The target is a UmuC domain-containing protein from Lactococcus.

Target sequence: MGLYIQSNLQILEILATFTSRAEIHPYSIDESFLDVTESLDYFFPDEGDYYKKMDLMAQKIQRAIYHQTGLYVTIGMGDNPLLAKLAMDNYAKHSANMRALIRYEDVEEKVWSIQEMTDFWGD

Starting minibinder: SKKHLFASAGDDDDFDPLMLKAAKIMLMIHRARRRGDEEAIERLLEILERLEKEAERSIEFAGERRVILMFIDELMREVRSILREFRRRRQ

Predicted structure:
């Protein structure tokens, strides 16, 4: 409990260097949502593709947290908090770089096939 | 549109029941928009309003409650935007 909580606070401090504290939303002891919408242009002004900016941001976050804590975090990316969480839970955890993206247009392909969602809907 | 990251240092795979309900609603919005089903979109707004009240009453931890309410609010905004789009095309 104590180490787990302390690590999350350290992670939150690191996340605050990439967006404002108002845009960081702790979800649980070791999970947080970040709204990076307004910071992507600042950090990656020369990249025209916002989804590429998101992945570059996620890479910077992973390196910063690893360098300072030794933890390699899993990051899901999406057009809303649910898509980001689904990307993290269902795709990023199984990828070599521990990152994944679900865009709103990917829902039919990437979300519908998730086993829990398929069982929930019933075919 | 907003861009979100979800960062996790743990390996807990559990879905919150309200998050699962929100996922179902999001998929229903996607499908209803694609088929132009304005009545379904209106029903989904009503369902989101009820889910909002359930989240306010039932989620004990403030961080989790805030995030779930933020997501429900974003879905309601999208639903209202879709309804305005349907209404504009009928004029």

Every structure and binding change here comes from a computational model assessing predicted interfaces, and none is measured.

With the starting design as the baseline, mutating Lys2 to His and Phe71 to Met raises predicted affinity. His2 hydrogen bonds to the target's Asp35, whereas the lysine only grazed the surface. Met71, in the binder's third helix, keeps the phenylalanine's contacts with target Pro81 and Leu82 and also reaches Lys85, perhaps because it is more flexible. Either mutation could be responsible, and both go into the current lead.

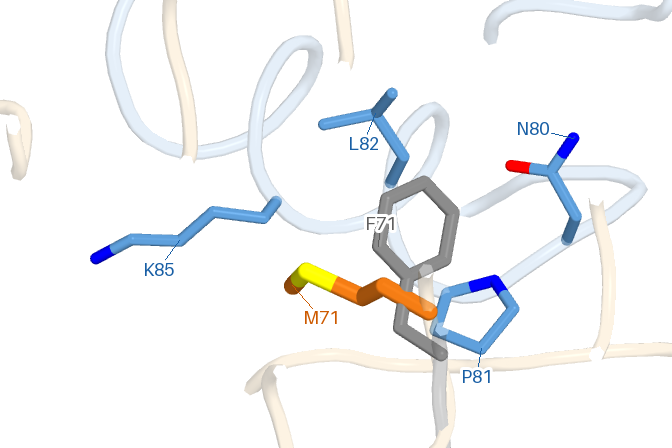
Phe71 to Met beside Asn80, Pro81, Leu82 and Lys85, with the old side chain gray, the new one orange and target residues blue. Here and below, any dashes link polar atoms that lie close in one sampled model; the description keeps to bonds found in a majority of the models.

For the binder carrying Asp13 to Glu, Met70 to Val and Glu78 to Asn, predicted association is disfavored relative to the current lead. The model cannot place this variant with confidence, so its new contacts are unknown. Previously, Asp13 was peripheral, Met70 lay against target His25 and Phe33, and Glu78 hydrogen bonded to target Tyr104. Shortening those last two side chains may remove support from the third helix.

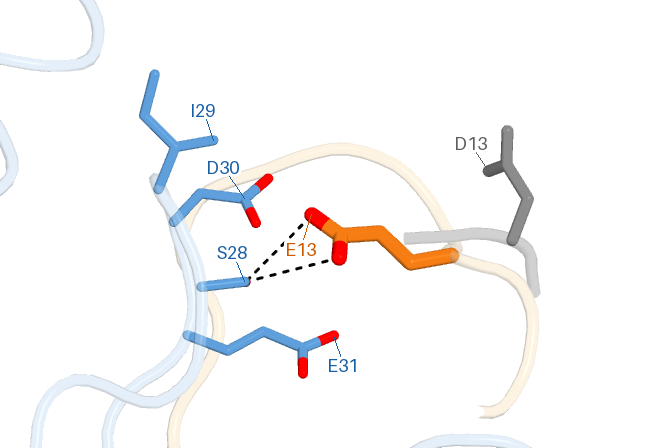
Asp13 to Glu, shown with target Ser28, Ile29, Asp30 and Glu31.

The variant with Phe6 to Gln and Asp11 to Phe is predicted to be affinity-lowering. Phe6, on the binder's strand, nestles among target Tyr27, Ser32, Phe33, Ala84, Lys85 and Met88 and makes a backbone hydrogen bond to Gly76. Gln6 loses all of this as the pose shifts. In the following loop, Phe11 finds target Leu86 and Asp89, but that apparently cannot make up for losing an aromatic anchor.

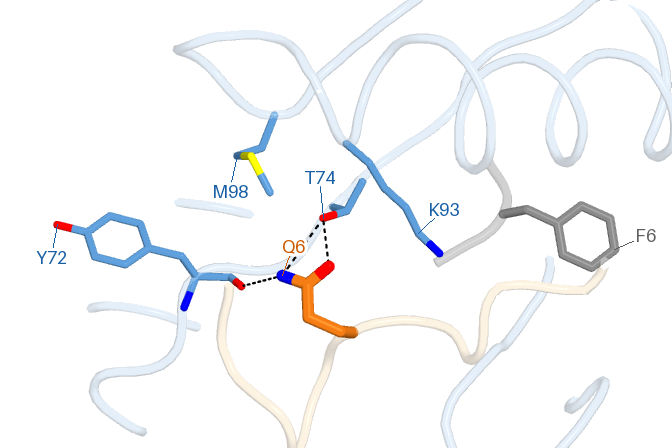
Phe6 to Gln, with the old binder overlaid on the new pose, near target Tyr72, Thr74, Lys93 and Met98.

Checked in silico, Ala7 to Val looks like a wash. This strand residue keeps its backbone hydrogen bond to target Ser32, and the larger side chain adds contact with Val73 and Ile75. Valine suits both a strand and nonpolar neighbors, yet the extra packing brings no clear benefit, and the current lead keeps alanine.

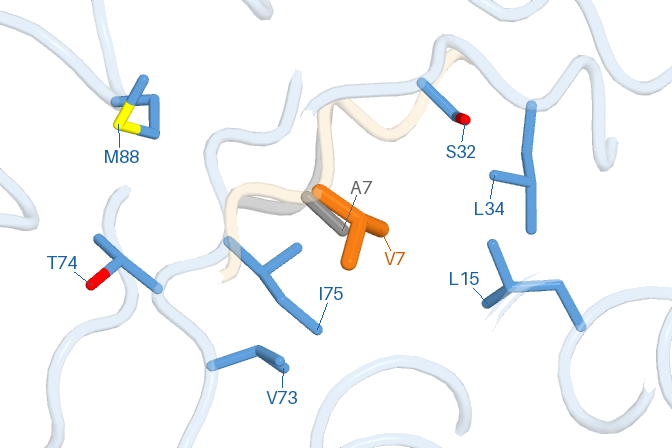
Ala7 to Val among target Ser32, Leu34, Val73 and Ile75.

For the Lys3 to Gly variant, we'd expect binding to be stronger than the current lead's. Lys3, just before the strand, touches target Leu40, Tyr51 and Met54 and forms a salt bridge with Asp79. Glycine gives those up but keeps the backbone hydrogen bonds to Val36 and Thr37 and adds one to Tyr50. Next door, binder His4 gains a bond to the target's Asp79 backbone, while His2 loses its bond to Asp35. Glycine's freedom may let the main chain settle more comfortably, and it is carried forward.

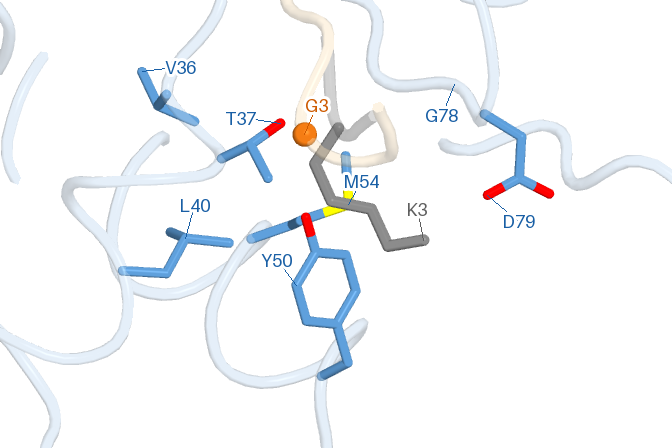
Lys3 to Gly near target Val36, Thr37, Tyr50 and Asp79.

Against that baseline, Leu20 to Met together with Glu74 to Ser raises predicted affinity by a large margin. In the first helix, Met20 rests on target Glu116 and Met117, which leucine only brushed. In the third, Ser74 largely withdraws from the glutamate's contact with target Pro81. Longer nonpolar reach and removal of a charge beside proline are both plausible explanations, and this variant cannot separate them. Both join the current lead.

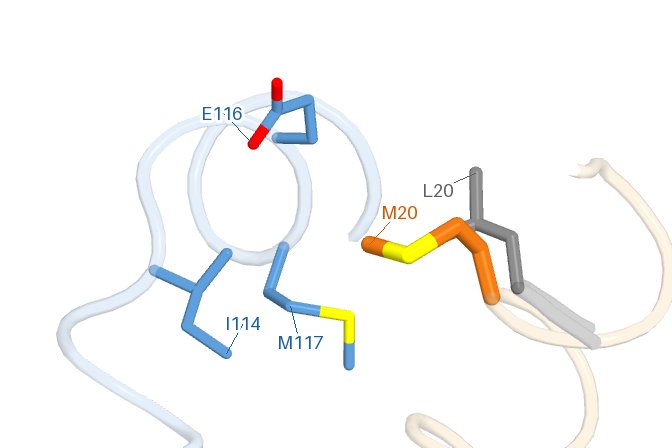
Leu20 to Met beside target Ile114, Glu116 and Met117.

With Glu64 to Leu, association is modelled as less favorable than the current lead's. Both side chains lie against target Tyr27 from the third helix. Elsewhere, binder Leu5 loses contact with target Val36, and binder Glu78 loses its hydrogen bond to Tyr104. The local contacts don't explain the drop, but a greasier partner for Tyr27 is evidently no automatic gain.

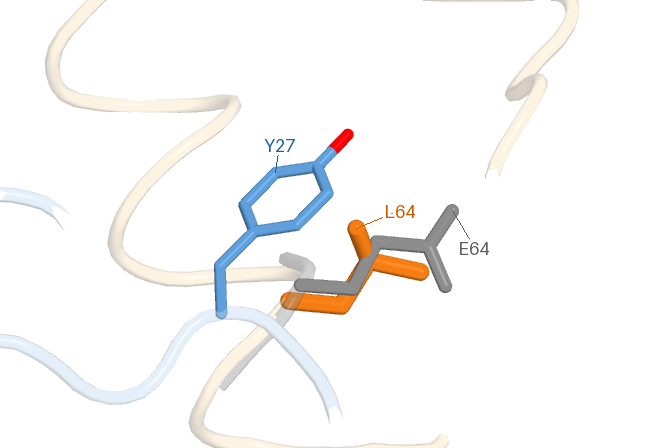
Glu64 to Leu next to target Tyr27.

Combining His30 to Met with Leu75 to Phe comes out as affinity-lowering in the model. Met30, in the first helix, touches target Val107 as histidine did, and Phe75 stays as marginal to Asn80 and Leu82 as leucine was. Binder Arg31 loses its salt bridge to Glu108 and Met70 leaves His25, while other contacts form. With no new packing from either mutation, the cost may be indirect.

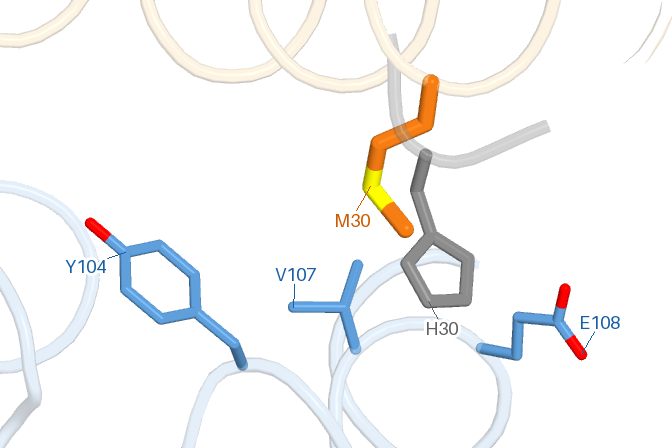
His30 to Met near target Tyr104, Val107 and Glu108.

Evaluated computationally, His4 to Asn, Ala7 to Val and Asp16 to His look like an upgrade. Asn4 keeps the strand's contacts with target Phe33, Asn80 and Pro81, and its compact amide hydrogen bonds to the backbone of Gly78 as well as Asp79. Val7 now touches target Leu34 along with Val73 and Ile75. His16, like the loop aspartate it replaces, has little to do with the target directly. Valine alone was neutral earlier, so the gain may need the other mutations or the updated background. All three enter the current lead.

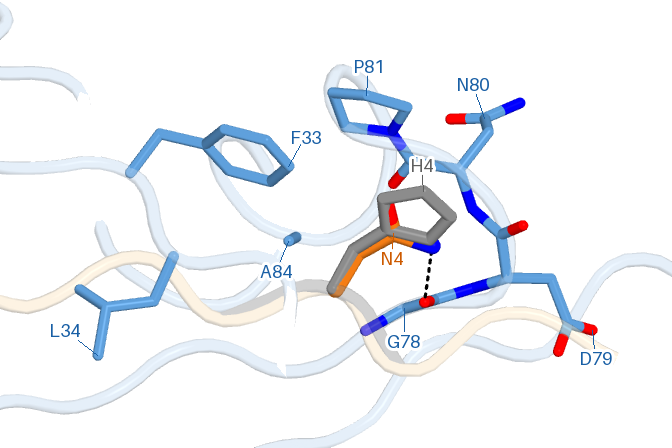
His4 to Asn beside target Phe33, Gly78, Asp79, Asn80 and Pro81.

For Leu27 to Met plus Glu64 to Phe, we'd expect weaker binding than the current lead's. In the first helix, Met27 trades leucine's contact with target Glu108 for Val107, Val111 and Trp121, while keeping Trp112. Phe64 still touches target Tyr27 but loses the backbone hydrogen bond to it, and binder Arg31 parts from Glu108. The result echoes Leu64, although Met27 could share the blame.

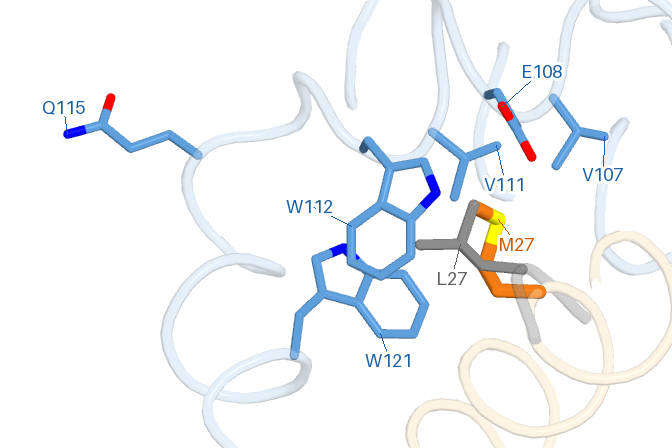
Leu27 to Met among target Val107, Glu108, Val111, Trp112 and Trp121.

Relative to the current lead, Gly63 to Asn with Glu64 to Lys keeps predicted affinity at baseline. Asn63 packs against target Pro26 and Tyr27, which glycine scarcely reached. Lys64 stays on Tyr27 without the backbone hydrogen bond. Since the charge reversal is tolerated in this pair, position 64 may need polarity more than a particular charge. Neither mutation is kept.

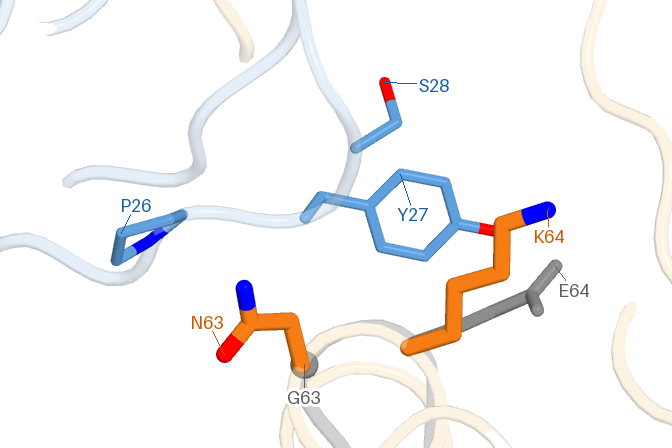
Gly63 to Asn and Glu64 to Lys near target Pro26, Tyr27 and Ser28.

For the binder carrying His30 to Phe, computed association is on par with the current lead. The new ring keeps target Val107 and exchanges Glu108 for Tyr104, apparently an even trade. Binder Arg31 again loses its salt bridge, which suggests that this loss alone does not explain the earlier setbacks. Histidine stays.

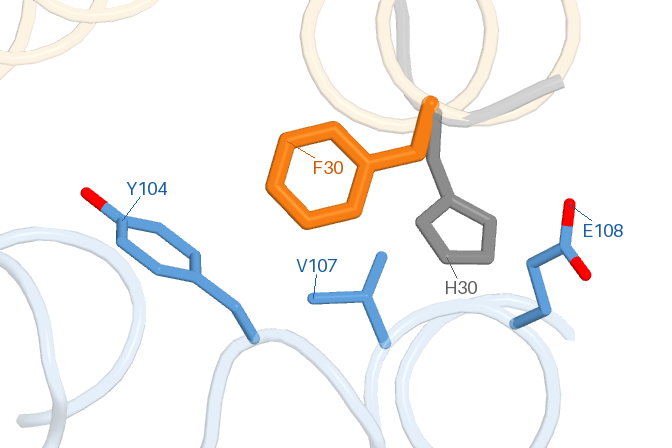
His30 to Phe beside target Tyr104, Val107 and Glu108.

The variant with Asn4 to Val, Leu5 to Val and Met71 to Phe is predicted to be strongly affinity-lowering. Both valines retain their main-chain pairing. However, Val4 cannot make the amide's hydrogen bonds to target Gly78 and Asp79, and the shorter Val5 touches Val36 but no longer Ile75 or Met77. Phe71 gives up target Pro81 and Lys85, lying against Asn80 and Leu82. The losses can't be apportioned, but strand pairing alone seems insufficient.

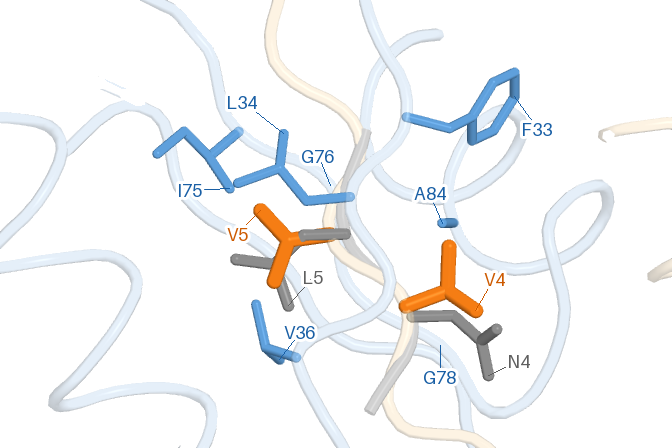
Asn4 to Val and Leu5 to Val near target Phe33, Val36, Ile75 and Gly78.

Run through the model, Val7 to His, Met20 to Ala and Arg66 to Glu look like a downgrade. The pose shifts, and His7 loses both the backbone bond to target Ser32 and the packing with Leu34, Val73 and Ile75. Ala20 still touches target Phe120, where Met20 now sits in the current lead, and Glu66 preserves arginine's hydrogen bond to His25. The likeliest culprit is a bulky polar ring at a site that accepts alanine or valine.

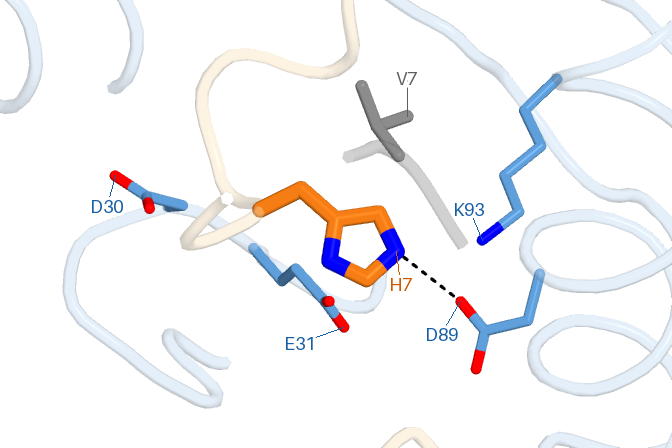
Val7 to His, with the old binder overlaid on the new pose, near target Asp30, Glu31, Asp89 and Lys93.

For Gly63 to Phe, we'd expect binding about equal to the current lead's. The ring covers target Pro26 and Tyr27, while neighboring binder Glu64 loses its backbone bond to Tyr27. As with asparagine, filling this space offers no net gain, so glycine remains.

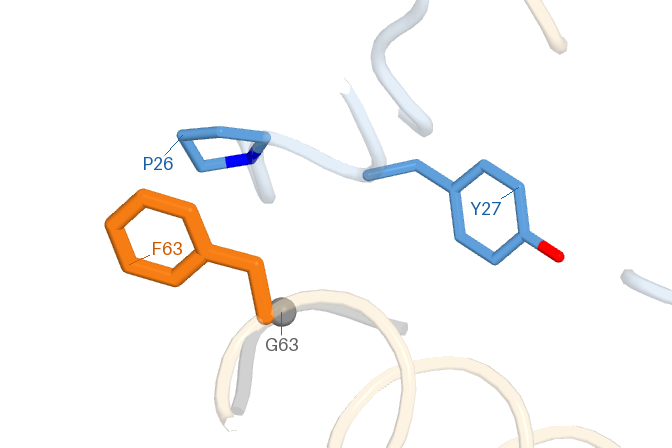
Gly63 to Phe against target Pro26 and Tyr27.

Taking the current lead as the baseline, Gly10 to Ser leaves predicted affinity essentially unchanged. In the loop after the strand, serine packs against and hydrogen bonds to target Asp30, which glycine hardly contacted. Such a bond may do little more than replace one to water, and the mutation is not adopted.

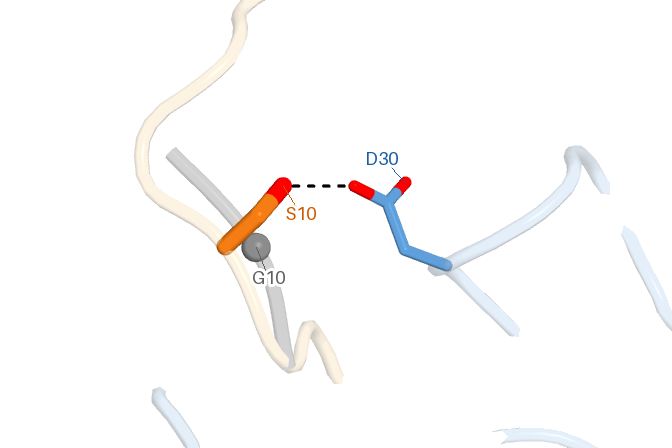
Gly10 to Ser next to target Asp30.

With Met26 to Asp, predicted association is heavily disfavored relative to the current lead. Met26 extends from the first helix into a hydrophobic patch of target Leu82, Leu83 and Val111. Aspartate reaches only Leu82, and binder Met19 loses its own contact with that leucine. Lost packing and a charge forced against nonpolar side chains probably account for the penalty.

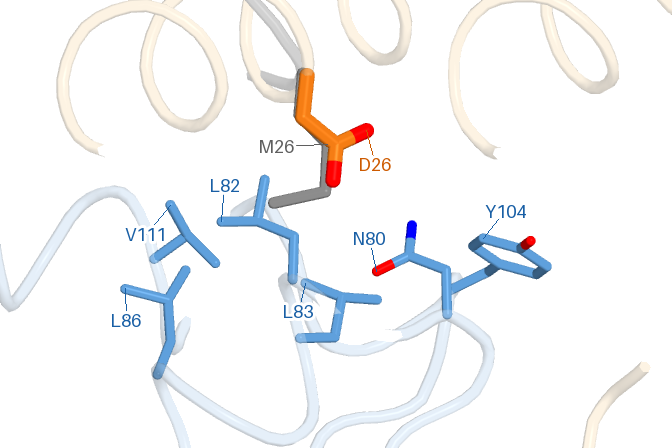
Met26 to Asp among target Leu82, Leu83, Leu86 and Val111.

The best design overall is predicted to bind far better than the start, with a confidently modelled interface. It carries Lys2 to His, Lys3 to Gly, His4 to Asn, Ala7 to Val, Asp16 to His, Leu20 to Met, Phe71 to Met and Glu74 to Ser.

Final sequence: SHGNLFVSAGDDDDFHPLMMKAAKIMLMIHRARRRGDEEAIERLLEILERLEKEAERSIEFAGERRVILMMIDSLMREVRSILREFRRRRQ

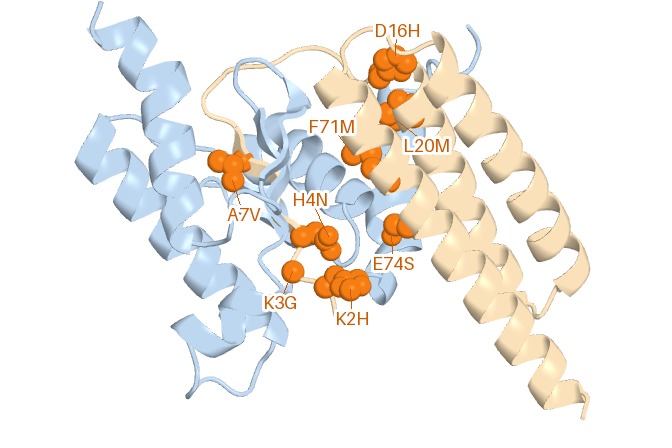
The final complex, with the target pale blue, the binder pale orange and side chains that differ from the start as orange spheres.

The predictions favor a binder strand that pairs with two target segments, Ser32 to Leu34 and Thr74 to Gly78. Along the binder, they favor glycine at 3, a small hydrogen-bonding amide at 4, leucine's reach at 5, an aromatic anchor at 6 and a small nonpolar residue at 7. On the helices, Met26 against target Leu82, Leu83 and Val111 has the clearest individual support. Met20 near target Phe120, Met71 on Pro81 and Leu82, and a small Ser74 also belong to the favored design, though each arrived with another mutation.

The predictions argue against charge at binder position 26, polar replacements at 6 or 7, trimming both 4 and 5 to valine, and large hydrophobic residues at 64. Extra contacts from positions 10 and 63 bring little, so the model favors preserving the strand's fit and the hydrophobic packing beside it over adding contacts at the edges.